# A nanobody against the strand and helix face of UvrC

The nanobody covered a surface of UvrABC system protein C (UvrC) from Thermotoga maritima where a β-strand runs through a short loop into a helix. Hydrophobic side chains lie between strand and helix, with glutamates and lysines around them.

Target sequence: MKEKIRKKILLAPEEPGVYIFKNKGVPIYIGKAKRLSNRLRSYLNPQTEKVFRIGEEADELETIVVMNEREAFILEANLIKKYRPKYAVRLKDTDF

Starting nanobody: DVQLQASGGGSVQAGGSLRLSCVASQNISSFKVMGWYRQVPGSQRERVALIYGDIAIYAGSVEGRFTISRDNAKNSIYLQMNNLKPEDSAVYYCRAENDRNYWGQGTQVTVSS

Co-folded model of the target and the binder:
Amino acid sequence: MKEKIRKKILLAPEEPGVYIFKNKGVPIYIGKAKRLSNRLRSYLNPQTEKVFRIGEEADELETIVVMNEREAFILEANLIKKYRPKYAVRLKDTDF
Amino acid sequence: DVQLQASGGGSVQAGGSLRLSCVASQNISSFKVMGWYRQVPGSQRERVALIYGDIAIYAGSVEGRFTISRDNAKNSIYLQMNNLKPEDSAVYYCRAENDRNYWGQGTQVTVSS
């Protein structure tokens, strides 16, 4: 994981939001959180191959604070629909 | 310190149109999300529209009638409100986000039958 992304995770607010991992300006993973700080810290100690690969491939992390969990859900859905990020599209067949 | 100034509210008959404006004290290109929210007395503030890049998201009750737009050159966002209904009457607030939420002062919209 790049040091600038690690620093961004450590400074993430305790707010609901959406997060976007990017590589060369392209979103590779889009997720939502009840608390951005709690969710993003899981990328510092990855428990799955998917989480590990996202953290290793990314060169940028964007965070977006929203007002509540419902707004996070709606924004995440619209961003995934638009960008079709690599890891969201490449979910295993058992996840359908 | 970010300041947002909302304007363009007023009184209009049902079926009419209004255009709200929100001017920021700093370059709005630094904001990731901007939007419009509304509140009637005794209720929670609700999302009317938000814009992230070229993605616009609307509340179902206003979809097809309202359009959010962004003008970086004028440091402004707008809400074009067409075919207004009495239930659209509220105080409208603009919002901007860049790791923190910033709120404008409200502008009153009143739609009469």

Every structure and binding effect described here was predicted by computation, not measured. Numbering is sequential along each chain, without an antibody scheme.

At the start, the binder's CDR1 and CDR3 lay along the target strand, E62 to V65. CDR2 reached from that strand across the helix, and the framework met target M67 and E71. Each trial altered the working design, the best nanobody up to that point.

## The polar rim and the helix face

Trial 1 combined D54→Q and D99→L and was strongly disfavored by the calculation. Binder D54 had formed a salt bridge with target K82, and D99 a hydrogen bond with target T63. Glutamine lacks the charge and leucine the polar group, but the variant could not be placed reliably, and neither loss could be blamed alone.

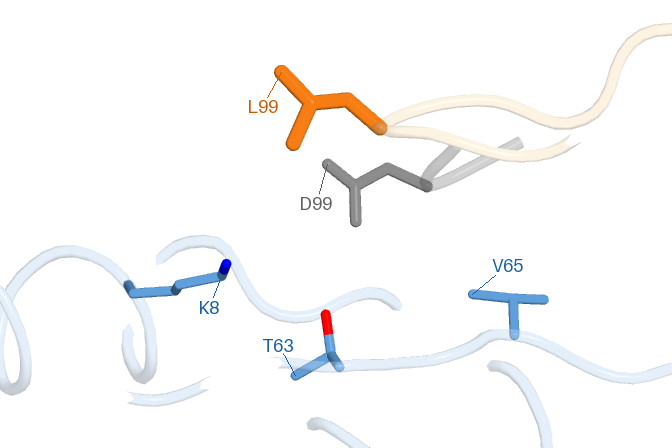
D99→L near target K8, T63 and V65, with the old side chain gray, the new one orange and target residues blue. Only one of the repeated predictions is pictured each time, with dashes for its possible hydrogen bonds; a bond that most other predictions lack is treated as absent in the text.

In trial 2, L50→H, Y52→F, I57→L and N101→V together ranked far lower. No dependable binding geometry emerged. Phenylalanine lacks the hydroxyl with which Y52 could bond to target E62, one possible cause among four changes.

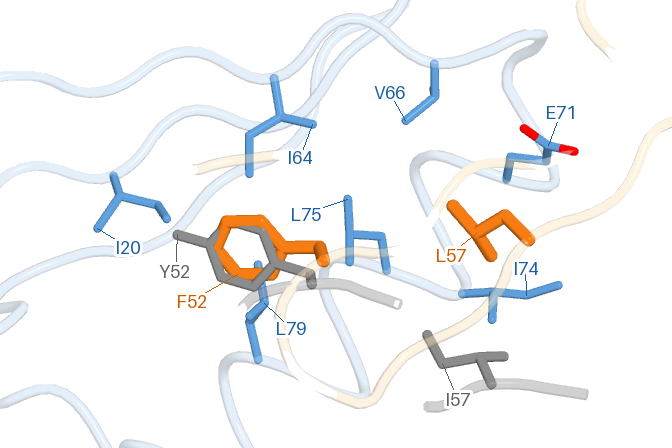
Y52→F and I57→L among target I20, I64, I74, L75 and L79.

Trial 3 took I57→L alone, which was predicted to be harmful. Isoleucine had rested against target I74, L75 and N78. Leucine lost N78, and binder K32 lost its hydrogen bond to the backbone of target T63, so moving the side-chain branch apparently worsened the fit in this setting.

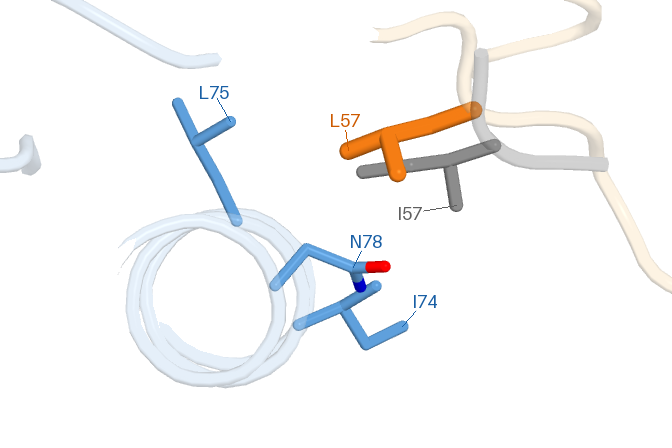
I57→L beside target I74, L75 and N78.

I55→L, in trial 4, was predicted to be helpful and entered the working design. Leucine kept target L79 and K82 and added N78. Binder K32 also traded its backbone bond and an awkward proximity to target K8 for salt bridges with target E60 and E62. Fuller coverage of the helix and better charge pairing may both have contributed.

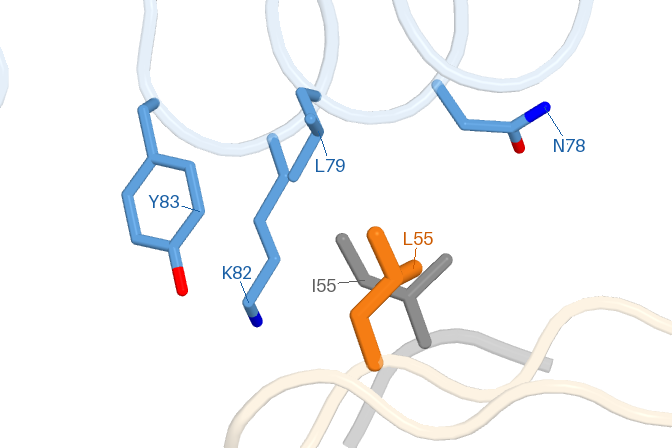
I55→L against target N78, L79, K82 and Y83.

Trial 5, L50→M, was predicted to be harmless but no advance, and was not kept. Methionine settled against target L75, which leucine had only grazed, while binder K32 lost both salt bridges, perhaps cancelling the gain.

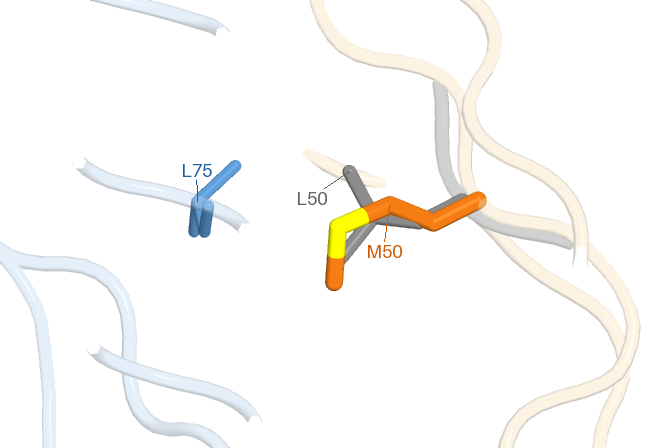
L50→M next to target L75.

## The strand and the neighboring helix

Trial 6 paired L55→G with E97→M and was predicted to be severely damaging. Glycine gave up the helix contacts. Methionine only brushed target I64 and V65, where glutamate had lain closely and bonded to the V65 backbone. The binder probably loosened at both places, though their shares could not be separated.

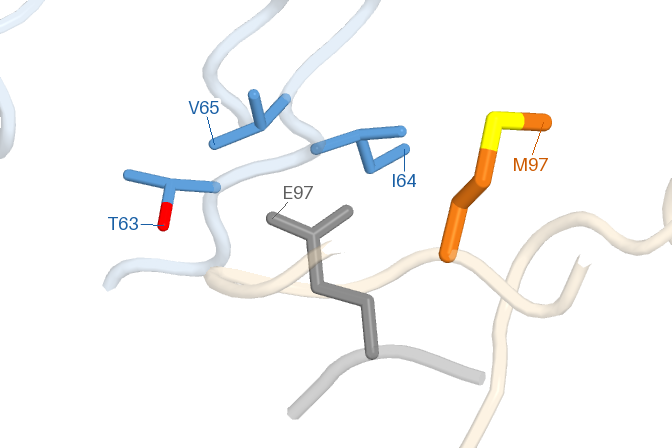
E97→M along target T63, I64 and V65.

K32→R, V33→F, Y52→S and I57→S, in trial 7, ranked far lower. The model found no convincing placement. Two small serines replaced side chains that had covered much of the target's hydrophobic patch, a plausible cost, although the larger CDR1 residues could also have interfered.

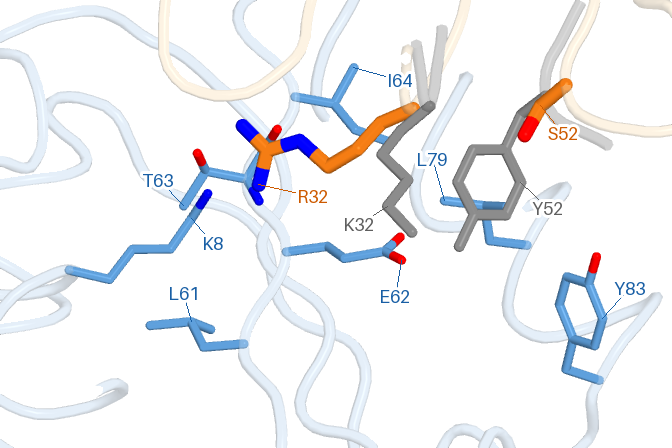
Y52→S and K32→R laid onto the earlier design's pose, near target K8, E62, I64, L79 and Y83.

The calculation disfavored V33→I in trial 8. Either residue touched target I64, but with isoleucine present, binder E97 lost its own contact there and K32 lost its salt bridges. The extra carbon may have crowded a snug site.

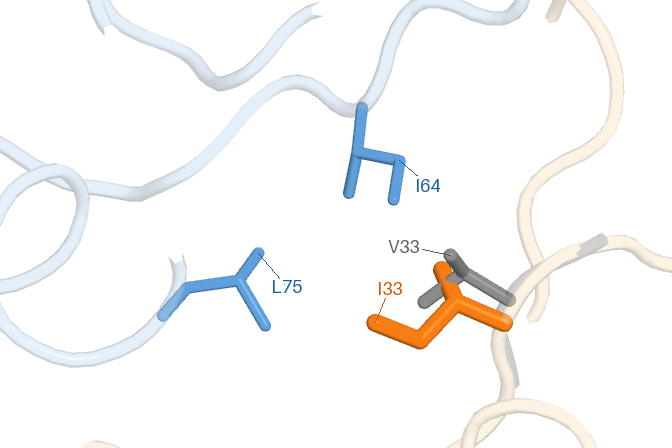
V33→I beside target I64 and L75.

Trial 9 joined K32→N to I57→L and was predicted to be advantageous, so both were carried forward. Asparagine stayed against target E62 without salt bridges, and leucine added target I74 to L75 and N78. The backbones of binder Y52 and D54 gained hydrogen bonds to target Y83, while the bridge to target K82 opened. Since I57→L had ranked lower in trial 3, either its effect depended on the surrounding sequence or N32 outweighed it.

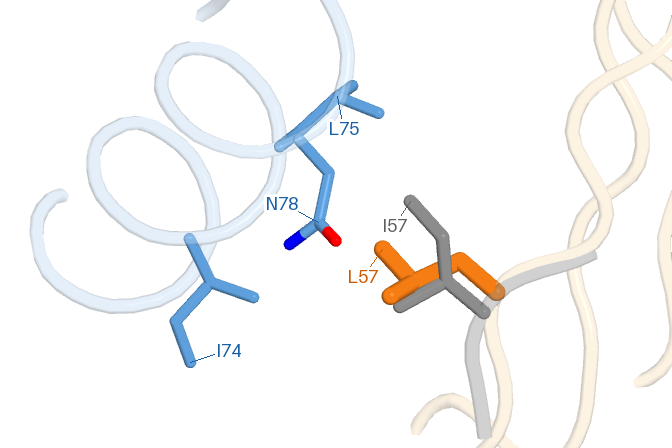
I57→L facing target I74, L75 and N78.

M34→A ranked about level in trial 10 and was left behind. Neither side chain made lasting contact with the target, which probably explains the indifference.

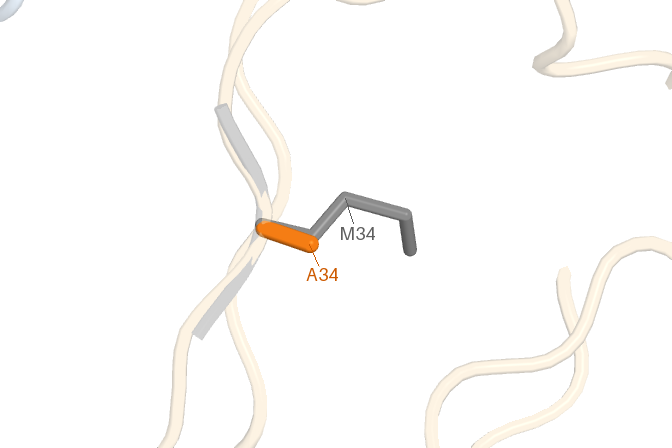
M34→A, with no target residue close enough to draw.

Trial 11, G53→S with E97→D, ranked lower. Serine, like glycine, hardly reached target Y83, and the CDR2 backbone bonds to that residue disappeared, although binder D54 found other polar contacts. The shorter aspartate kept the bond to the target V65 backbone but no longer nestled against I64 and V65. Either change could have been responsible.

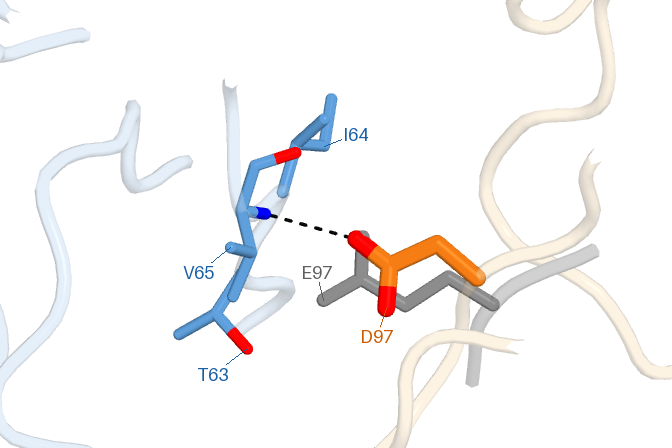
E97→D alongside target T63, I64 and V65.

## CDR2 between helix and sheet

In trial 12, D54→K was predicted to be tolerated, without gain, and was not adopted. Both residues bonded to target Y83 through their backbone, which may be why even a charge reversal mattered little.

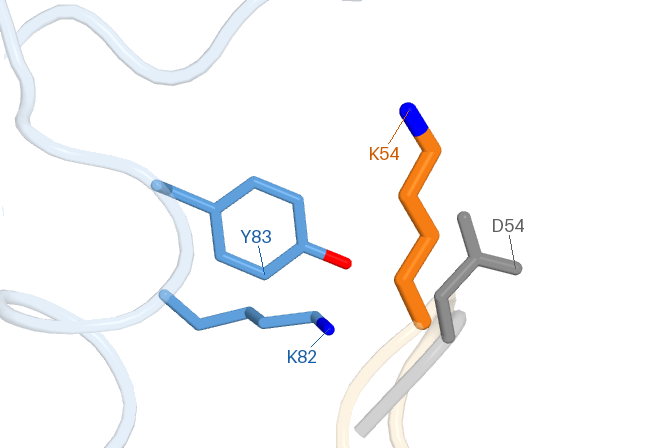
D54→K near target K82 and Y83.

L55→Y, in trial 13, ranked about the same, leaving the working design unchanged. Tyrosine hydrogen-bonded to target N78 and extended to K82, but the backbone bonds to target Y83 were lost. The site seemed to have room for a ring without rewarding it.

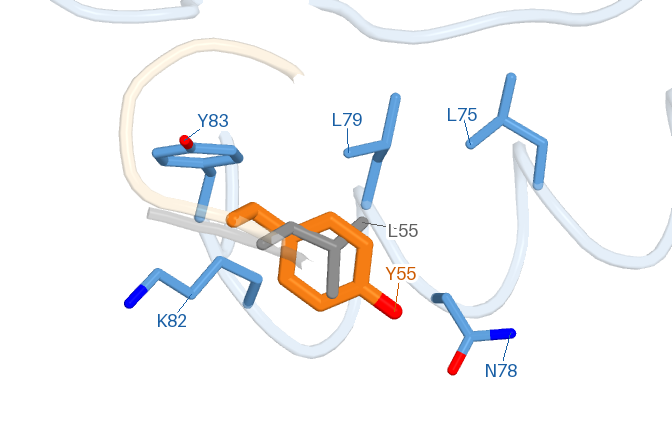
L55→Y among target L75, N78, L79, K82 and Y83.

Trial 14, Y52→M, was predicted to be very harmful. The tyrosine had spanned target I20, I64, L79 and Y83 while hydrogen-bonding to E62, and without it the nanobody had no trustworthy placement. A flexible thioether presumably could not replace a flat ring with a polar tip.

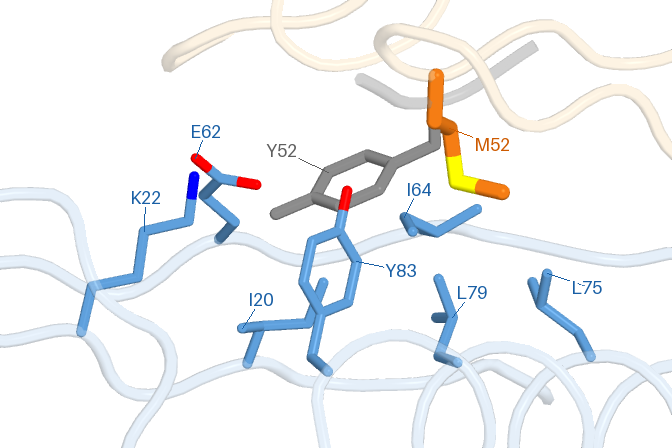
Y52→M amid target I20, E62, I64, L79 and Y83.

The calculation strongly disfavored trial 15, comprising N32→K, V33→I, G53→N and L55→V. Lysine regained the bridges to target E60 and E62, isoleucine stayed on I64, asparagine bonded to Y83 and valine reached K82. Yet the nanobody shifted, separating binder Y52 from target Y83 and binder Y37 from target M67. The new polar contacts apparently did not make up for the altered seating.

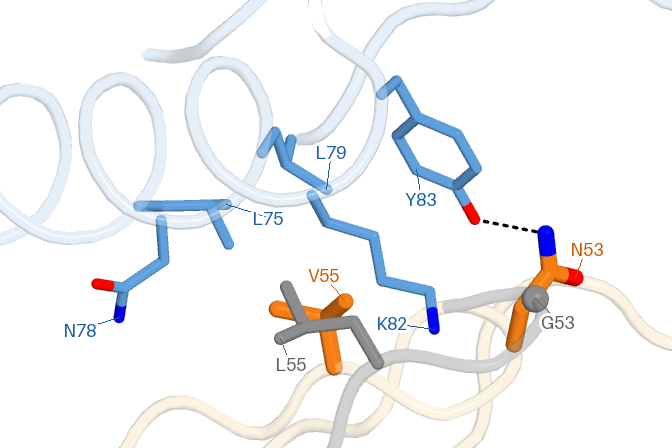
L55→V and G53→N near target N78, L79, K82 and Y83.

Y52→W ranked far lower in trial 16. Tryptophan kept the same neighbors and a hydrogen bond to target E62, losing only the backbone bond to target Y83. The contacts do not readily explain so large a drop, though the bulkier ring may have fitted poorly.

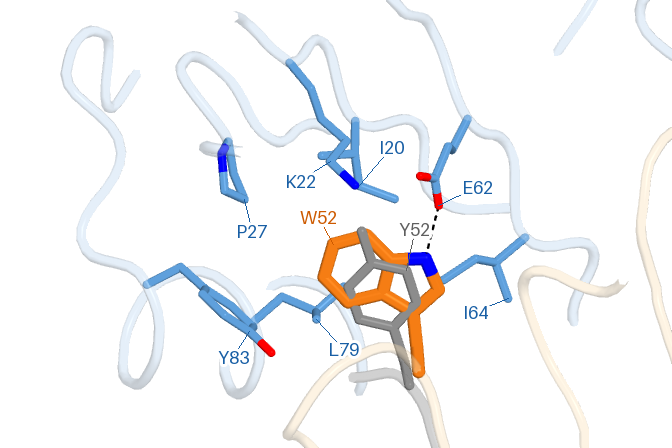
Y52→W surrounded by target I20, K22, E62, I64, L79 and Y83.

Trial 17 brought S30→N, N32→H, L55→V and A56→P, a set that was favored by the calculation and became the working design. Histidine stayed on target E62 and added a bond to the T63 backbone, while valine added target K82. Binder L50 now reached target I64, and binder L57 met target V66 and E71, although the backbone bonds to target Y83 were lost. Positions 30 and 56 remained out of steady contact. Proline might have stiffened CDR2, but no substitution was isolated.

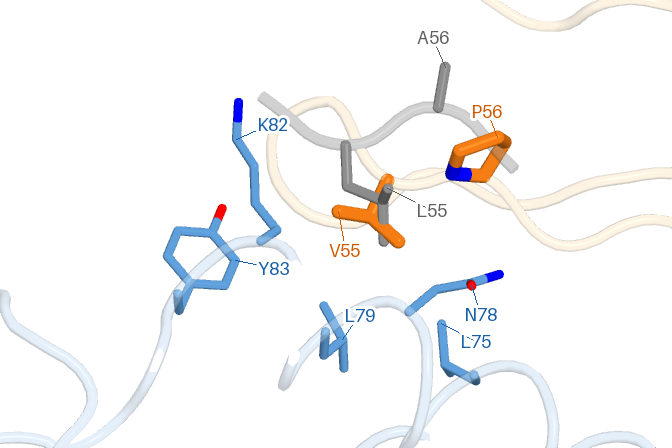
L55→V and A56→P by target L75, N78, L79, K82 and Y83.

In trial 18, L57→V was predicted to be highly damaging. Valine retained target E71 and L75 but fell short of V66 and I74, and binder D99 lost a salt bridge with target K8. Leucine's reach seemed important here.

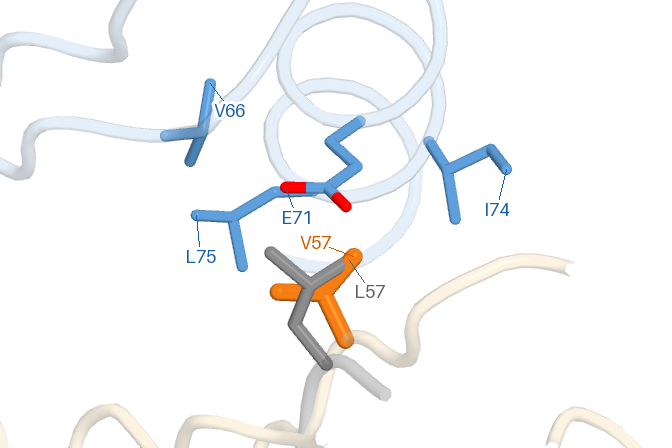
L57→V opposite target V66, E71, I74 and L75.

## The whole interface

The best design came from trial 17 and ranked far higher than the start, with a confidently predicted interface. Its net substitutions were S30→N, K32→H, I55→V, A56→P and I57→L.

Final nanobody: DVQLQASGGGSVQAGGSLRLSCVASQNISNFHVMGWYRQVPGSQRERVALIYGDVPLYAGSVEGRFTISRDNAKNSIYLQMNNLKPEDSAVYYCRAENDRNYWGQGTQVTVSS

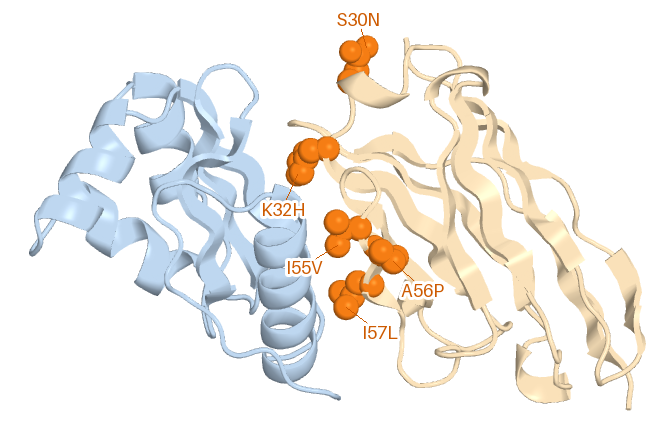
The final complex, with the target pale blue, the binder pale orange and side chains that differ from the start as orange spheres.

The predictions favored an interface carried by CDR2. Above all, they favored tyrosine at binder position 52, lying across target I20, I64, L79 and Y83 and bonding to E62. Position 55 suited a side chain covering target N78 and L79, with leucine, tyrosine and, in the right company, valine all serving. Position 57 suited an aliphatic residue long enough to reach target I74, although leucine was favored only alongside other changes.

Along the strand, the calculation preferred a compact valine at binder position 33 against target I64, and required no lysine at 32. The final rim paired binder R47, D54 and D99 with target E71, K82 and K8 respectively, though the charge at 54 had been dispensable in an earlier setting. The predictions argued against replacing binder Y52, shortening 57, enlarging 33, or stripping contacts from 55 and 97 together, and added salt bridges did not rescue a design whose central packing had moved.